Antibody substitutions against a Fundidesulfovibrio YlxR domain

The surface covered by this antibody Fv spanned helices, strands and loops of a YlxR domain-containing protein from Fundidesulfovibrio, and it mixed charged side chains with nonpolar ones. All structures and changes in binding described here were predicted by computation, and none was measured.

Target sequence: MNPRNEPYAGPVRTCMVCRRRFPKHELTRHIWNGDLTPDVAQILPGRGYYRCAGEACTAKFPKRAAAARKGKGEGKRDEA

Starting Fv: VH: QVQLVQSGAEVKKPGASVKVSCKASGYTIIGHLVHWVRQAPGQGLEYMGWIYAYNGNTNYAQKFQGRVTMTRDTSISTVYMEVRRLRSDDTAVYYCATIERSISVWGQGTLVTVSS VL: DIVMTQSPSSLSASVGDRVTITCRASQNINTHLHWYQHEPGKAPKLLIYAASHLAGGVTSRFSGSGSGTDFTLTISTLQPEDFATYYCLQLKSEPLTFGGGTKVDIK

Computed backbone of the complex, before any changes:
Amino acid sequence: MNPRNEPYAGPVRTCMVCRRRFPKHELTRHIWNGDLTPDVAQILPGRGYYRCAGEACTAKFPKRAAAARKGKGEGKRDEA
Amino acid sequence: QVQLVQSGAEVKKPGASVKVSCKASGYTIIGHLVHWVRQAPGQGLEYMGWIYAYNGNTNYAQKFQGRVTMTRDTSISTVYMEVRRLRSDDTAVYYCATIERSISVWGQGTLVTVSS
Amino acid sequence: DIVMTQSPSSLSASVGDRVTITCRASQNINTHLHWYQHEPGKAPKLLIYAASHLAGGVTSRFSGSGSGTDFTLTISTLQPEDFATYYCLQLKSEPLTFGGGTKVDIK
């Protein structure tokens, strides 16, 4: 979310781990490439999975990603 | 305190190899890509590639493909970067870094000098 | 590889000056661009991420703008600690690539 005095009108996404919403530019996108891997280039096709910068979320993300893989492999493609 | 701590300076002869370590403290490395960047004397920053600490997958810039190997040991929160068949133009300061959206953690740099 | 062309390659300026540095990408990189400050003997320091967002702890004298192929870093009022080399980094396509750098020297 934006600082207290500026409304943010840009895209938001949900952190896969903590389930909170953030401006997209604050999140690290992950894409399926064997495992969910940080998509620094933001050009890989497929469903994006987002993680916030929080330490606990970063530590937990790989295991949560493995669980999501077992649920269903294909999701809706999103803008990177 | 959040930091990446790199191994010390090295002096090598042409044809040798060098392996630089990069240890994370104060934050988890396992969910991050760790990037490697170098700077030769009088030159700009040059991107080398990354390793994903969680699974060991790598991506190398074309210039370094075949000569660079990145590995990790998650039990000690450390990644490694090795350059083989060193040439004098590999003399540079080598940095490891976590580069993400707002996250920026850089090692202090490791000077590798290649000289006859 | 995406080529980042940075201008100027060097400049001389006085304390108090407004400084503008540009990067042009060889193809559309949307807003996937960072700006770094680099002093010899130190690690690079992130100033701006995603073209326009100020990094934590960075003075608001720095600002970034642009999208697509043309990007600008502005220092509104140059201070003694700002004499350094500045780099843009594109993060749209692998391999990541830096601009050639802009050295800001004291006049």
């Amino acid at each position: 979310m934006n600082p207290r005095n500026e409304p943010y009108a840009g895209p938001v996404r949900t952190c896969m781990v903590c389930r909170r919403r953030f401006p997209k530019h604050e999140l690290t996108r992950h894409i399926w490439n064997g495992d969910l891997t940080p998509d620094v280039a933001q050009i890989l096709p497929g469903r994006g999975y987002y993680r916030c910068a929080g330490e606990a979320c970063t530590a937990k993300f790989p295991k949560r990603a493995a669980a999501a893989r077992k649920g269903k492999g294909e999701g809706k493609r999103d803008e990177a | 305190q959040v930091q990446l701590v790199q191994s010390g300076a090295e002096v090598k002869k042409p044809g040798a190899s060098v392996k630089v370590s990069c240890k994370a403290s104060g934050y988890t490395i396992i969910g991050h890509l760790v990037h490697w960047v170098r700077q030769a004397p009088g030159q700009g920053l040059e991107y080398m590639g990354w390793i994903y600490a969680y699974n060991g997958n790598t991506n190398y810039a074309q210039k370094f493909q075949g000569r660079v190997t990145m590995t990790r040991d998650t039990s000690i929160s450390t990644v490694y970067m090795e350059v083989r068949r060193l040439r004098s133009d590999d003399t540079a300061v080598y940095y490891c870094a976590t580069i993400e959206r707002s996250i920026s953690v850089w090692g202090q740099g490791t000077l590798v000098t290649v000289s006859s | 590889d995406i080529v980042m062309t940075q201008s100027p390659s060097s400049l001389s300026a006085s304390v108090g000056d407004r400084v503008t540095i540009t990067c042009r990408a060889s193809q559309n990189i949307n807003t996937h661009l960072h700006w770094y400050q680099h002093e010899p003997g130190k690690a690079p320091k992130l100033l701006i991420y995603a073209a326009s967002h100020l990094a934590g702890g960075v003075t608001s004298r720095f600002s970034g703008s642009g999208s697509g192929t043309d990007f600008t870093l502005t220092i509104s009022t140059l201070q003694p600690e700002d004499f350094a080399t500045y780099y843009c980094l594109q993060l749209k396509s692998e391999p990541l690539t830096f601009g050639g750098g802009t050295k800001v020297d004291i006049k």

The prefixes H: and L: mark the binder's heavy and light chains, and unprefixed residues belong to the target. Numbering is sequential along each chain and follows no antibody scheme. Each variant was made from the best design so far, called the parent.

1. Under H:Y27F + L:S93T, the predicted affinity did not move appreciably. In CDR-H1, H:Y27 had rested against the helical residue E55, which phenylalanine, lacking the hydroxyl, only grazed. In CDR-L3, threonine lost the serine's faint contact with A41. Neither contact seemed to matter much, and the parent was kept.

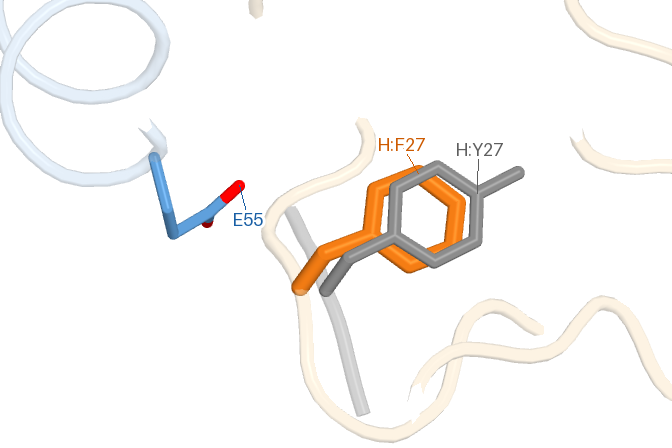
H:Y27F is shown near E55, with the old side chain gray, the new one orange and target residues blue. Throughout, dashed lines are the polar contacts of just the one model drawn; some don't hold up in repeat predictions, and the text doesn't count them.

2. With H:Y27H + L:S93N, the modelled association with the target seemed to hold. Histidine kept the packing on E55, hydrogen-bonded to it and reached A59, while asparagine brushed A41 and I43. H:R101 also gained a hydrogen bond to the H25 backbone. The new bonds brought no clear advantage, perhaps because they merely replaced bonds to water, and the parent stayed.

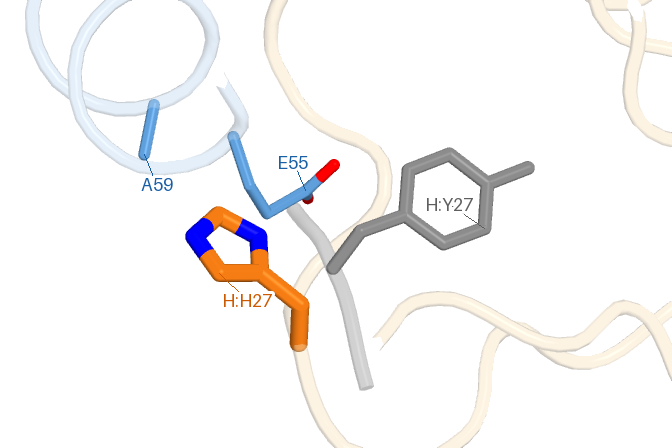
H:Y27H is shown with E55 and A59, the old binder superimposed on the new pose.

3. H:Y52S + L:Y49E appeared to impair predicted binding severely. In the parent, H:Y52 of CDR-H2 lay against P38, and the framework residue L:Y49 skimmed H25 and E26. The variant could not be placed reliably on the target. Losing a ring against proline and putting a negative charge near E26 were both plausible causes.

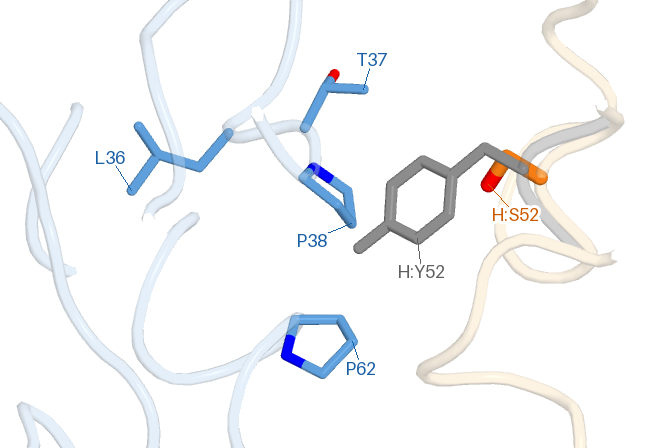
H:Y52S is shown with L36, T37, P38 and P62, the variant superimposed on the parent's pose.

4. With H:Y52M, the binder likely ranked below the parent in predicted binding. This substitution stood alone, so the loss belonged to H:52. No dependable pose emerged, but a flexible methionine presumably could not replace the flat aromatic face that tyrosine offered P38.

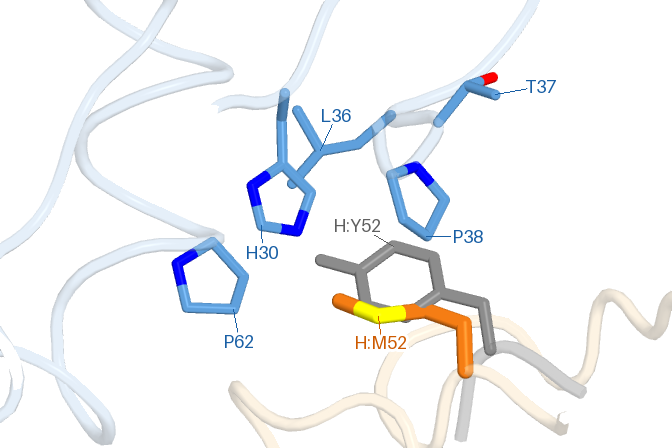
H:Y52M is shown with H30, L36, T37, P38 and P62.

5. Under H:E100A + L:A50R, the computed affinity moved sharply downward. Alanine removed the CDR-H3 carboxylate that had formed a salt bridge with R51. In CDR-L2, arginine put bulk and charge where alanine had just reached H25. The resulting pose was uncertain, and either the lost ion pair or crowding could have been responsible.

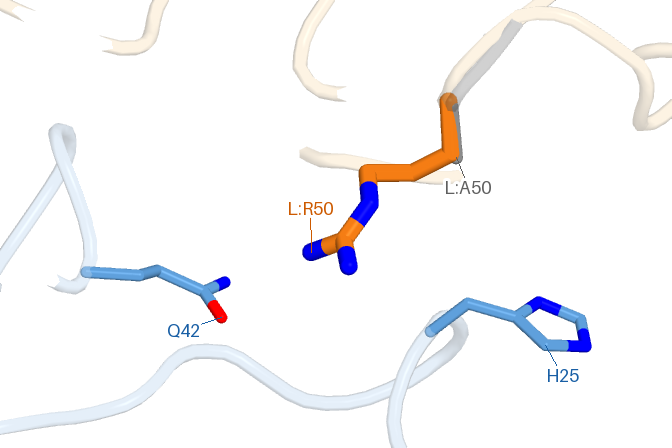
L:A50R is shown with H25 and Q42.

6. With H:L33G + H:H35N, the predicted association seemed about unchanged. Both positions lay in CDR-H1. Glycine gave up the leucine's packing on P38, and neither residue at H:35 touched the target consistently. A new hydrogen bond from H:S102 to E26 may have compensated, or the leucine may have contributed little. The parent was retained.

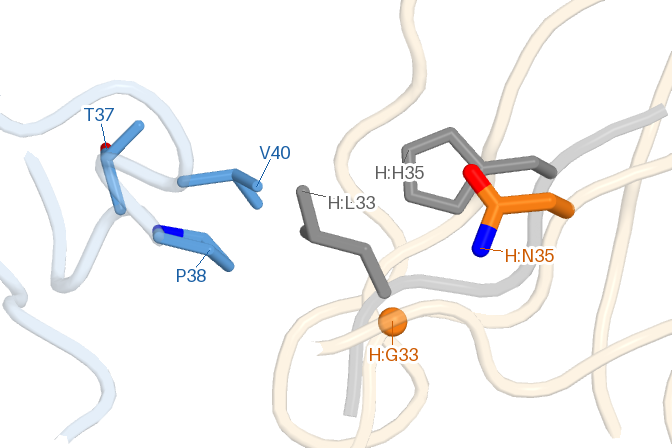
H:L33G + H:H35N is shown with T37, P38 and V40.

7. H:Y52W + L:S93Y appeared to have no real effect on modelled binding. Tryptophan covered H30 and L36 as well as P38 and hydrogen-bonded to the L36 backbone, suggesting that another aromatic ring could serve here. However, L:Y93 lost the slight contact with A41, H:R101 left E26 and L:L91 left V40. The starting design remained the parent.

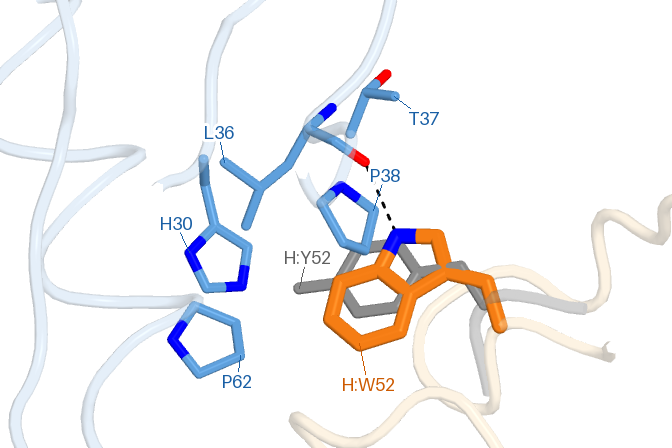
H:Y52W is shown with H30, L36, T37, P38 and P62.

8. With H:I103K, the binder was predicted to rank above the parent. The CDR-H3 isoleucine had simply packed against A53. Lysine preserved that contact and added a hydrogen bond to the A53 backbone, while H:H32 gained one to E55 and L:L91 lost its contact with V40. A hydrocarbon stem with a positive tip probably suited this spot near the acidic E55. This variant became the parent.

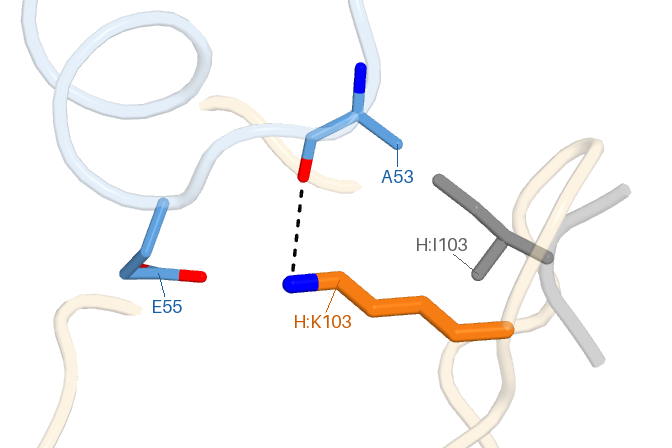
H:I103K is shown with A53 and E55.

9. Under H:K103I + L:N30G, the expected affinity moved downward. Restoring isoleucine removed the bond to the A53 backbone. H:Y27 and H:H32 lost contacts with E55, as did H:Y52 with L36, although H:T28 engaged E55 and T58. Position L:30 in CDR-L1 made no lasting contact either way, so the reversal was the likelier cause, and the lysine stayed.

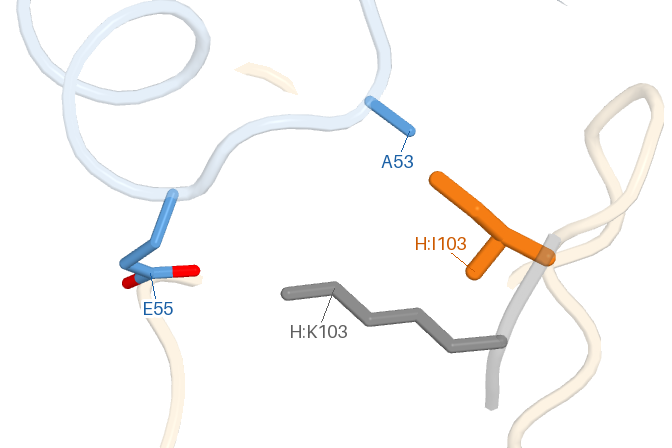
H:K103I is shown with A53 and E55.

10. With H:T28I + H:G31P, the modelled association seemed to deteriorate greatly. H:T28 had leaned on A59, and H:G31 had lain at the edge of contact with R51, T58 and P62. No trustworthy pose was available to explain the loss. Proline may have distorted CDR-H1 where glycine allowed freedom, or isoleucine may have fitted poorly against the helix.

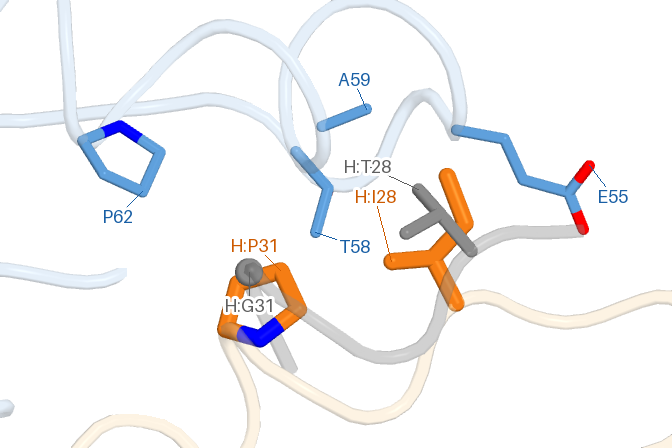
H:T28I + H:G31P is shown with E55, T58, A59 and P62.

11. H:N57K + L:H53R appeared to improve predicted binding. In CDR-H2, lysine replaced a hydrogen bond to D35 with a salt bridge and lay along D35 and T37. In CDR-L2, histidine had made no stable contact in the parent, whereas the longer arginine reached N5 and hydrogen-bonded to the E6 backbone. Either could have supplied the gain, and both were carried forward.

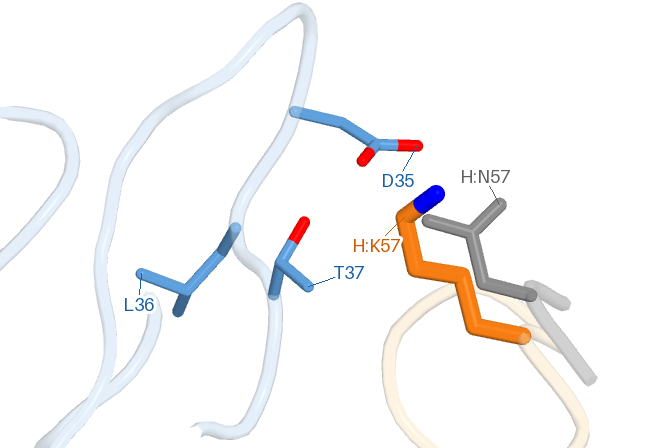
H:N57K is shown with D35, L36 and T37.

12. With H:Y52L + L:T31Y, the binder likely fell below the parent in computed binding. H:Y52 had by now spread across H30, L36 and P38, but leucine retained only P38. Closer packing of the new CDR-L1 tyrosine on H25 did not rescue the pair. The result again fitted a preference for an aromatic ring at H:52.

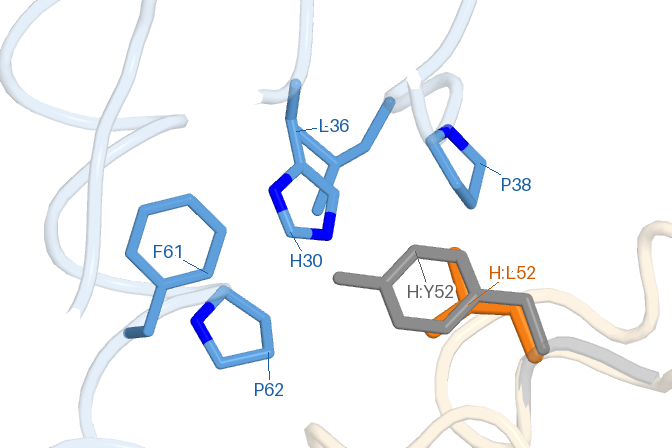
H:Y52L is shown with H30, L36, P38, F61 and P62.

13. Under H:L33V + L:K92R, the predicted affinity moved upward. Valine still met P38, and the CDR-L3 arginine, like the lysine, only brushed the loop around A41. Elsewhere, H:H35, H:W50 and L:L96 closed around V40 as L:E94 withdrew. This less charged setting may have suited the nonpolar V40, though neither substitution could be credited alone. Both entered the parent.

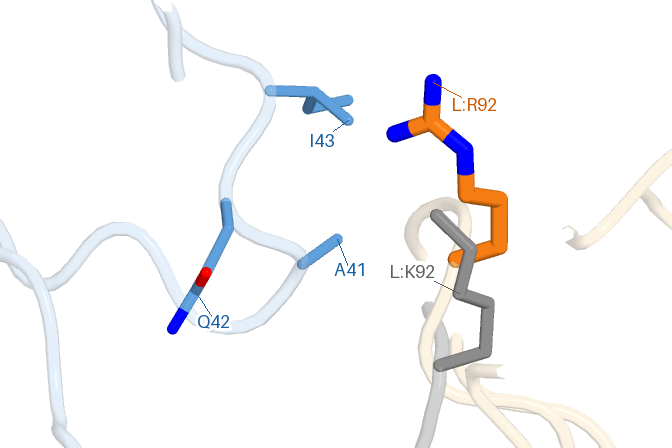
L:K92R is shown with A41, Q42 and I43.

14. With H:S102L, the computed association seemed to hold steady. Serine and leucine both sat against E26 from CDR-H3. Extra hydrocarbon apparently offered little beside a carboxylate, and the serine was kept.

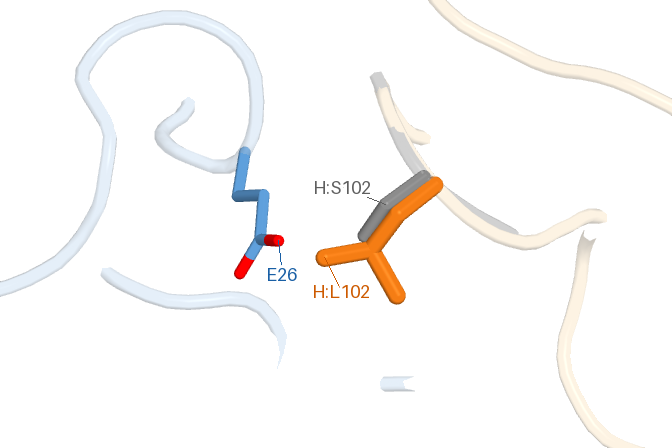
H:S102L is shown with E26.

15. H:H32Y + H:R101P appeared to improve modelled binding. The CDR-H1 tyrosine stayed on T58 but lacked the histidine's hydrogen bond to E55. In CDR-H3, arginine had touched H25, E26 and Q42 and bonded to the V40 backbone, whereas proline settled on E26, L27 and T28. H:Y52 gained a hydrogen bond to H30, and H:E100 lost one to T28. Proline may have stiffened the loop in a fitting shape, but its effect was not isolated. Both substitutions were kept.

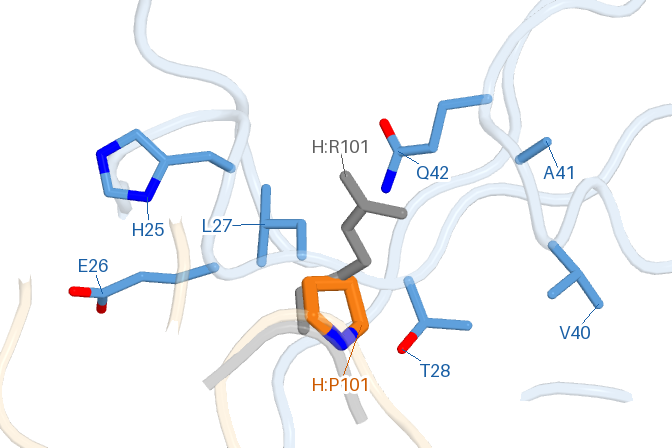
H:R101P is shown with H25, E26, L27, T28, V40, A41 and Q42.

Variant 15 was the best design overall, with predicted binding far better than at the start. It carried H:H32Y + H:L33V + H:N57K + H:R101P + H:I103K + L:H53R + L:K92R, and its interface was modelled with confidence.

Final Fv: VH: QVQLVQSGAEVKKPGASVKVSCKASGYTIIGYVVHWVRQAPGQGLEYMGWIYAYNGKTNYAQKFQGRVTMTRDTSISTVYMEVRRLRSDDTAVYYCATIEPSKSVWGQGTLVTVSS VL: DIVMTQSPSSLSASVGDRVTITCRASQNINTHLHWYQHEPGKAPKLLIYAASRLAGGVTSRFSGSGSGTDFTLTISTLQPEDFATYYCLQLRSEPLTFGGGTKVDIK

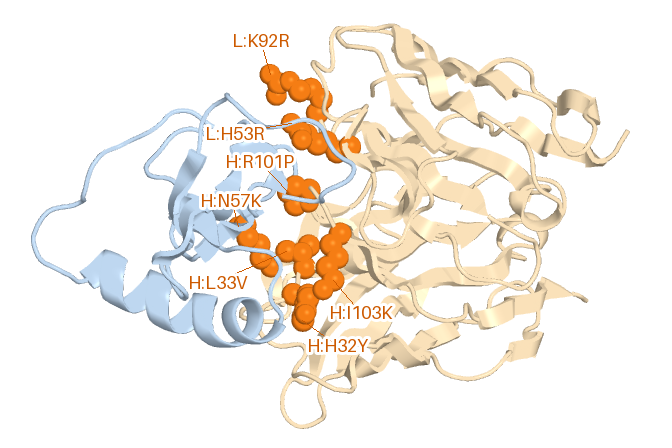
The whole final complex is shown with the target pale blue, the binder pale orange and side chains that differ from the start as orange spheres.

For this target, the predictions most clearly favored an aromatic ring at H:52, against H30, L36 and P38, and a lysine at H:103, which finally packed against A53 and formed a salt bridge with E55. Evidence from paired substitutions favored complementary charges, with H:K57 facing D35 and H:E100 facing R51, and a long hydrogen-bond donor at L:53 reaching the N-terminal loop. It also supported compact nonpolar residues at H:33 and H:101, accompanied by L:R92 and H:Y32, and close packing around V40. The changes tried at H:27, H:102 and L:93 offered little. The predictions argued against nonaromatic replacements for H:Y52 and, less certainly because each came in a pair, against removing the H:E100 carboxylate or placing isoleucine at H:28, proline at H:31, glutamate at L:49 or arginine at L:50.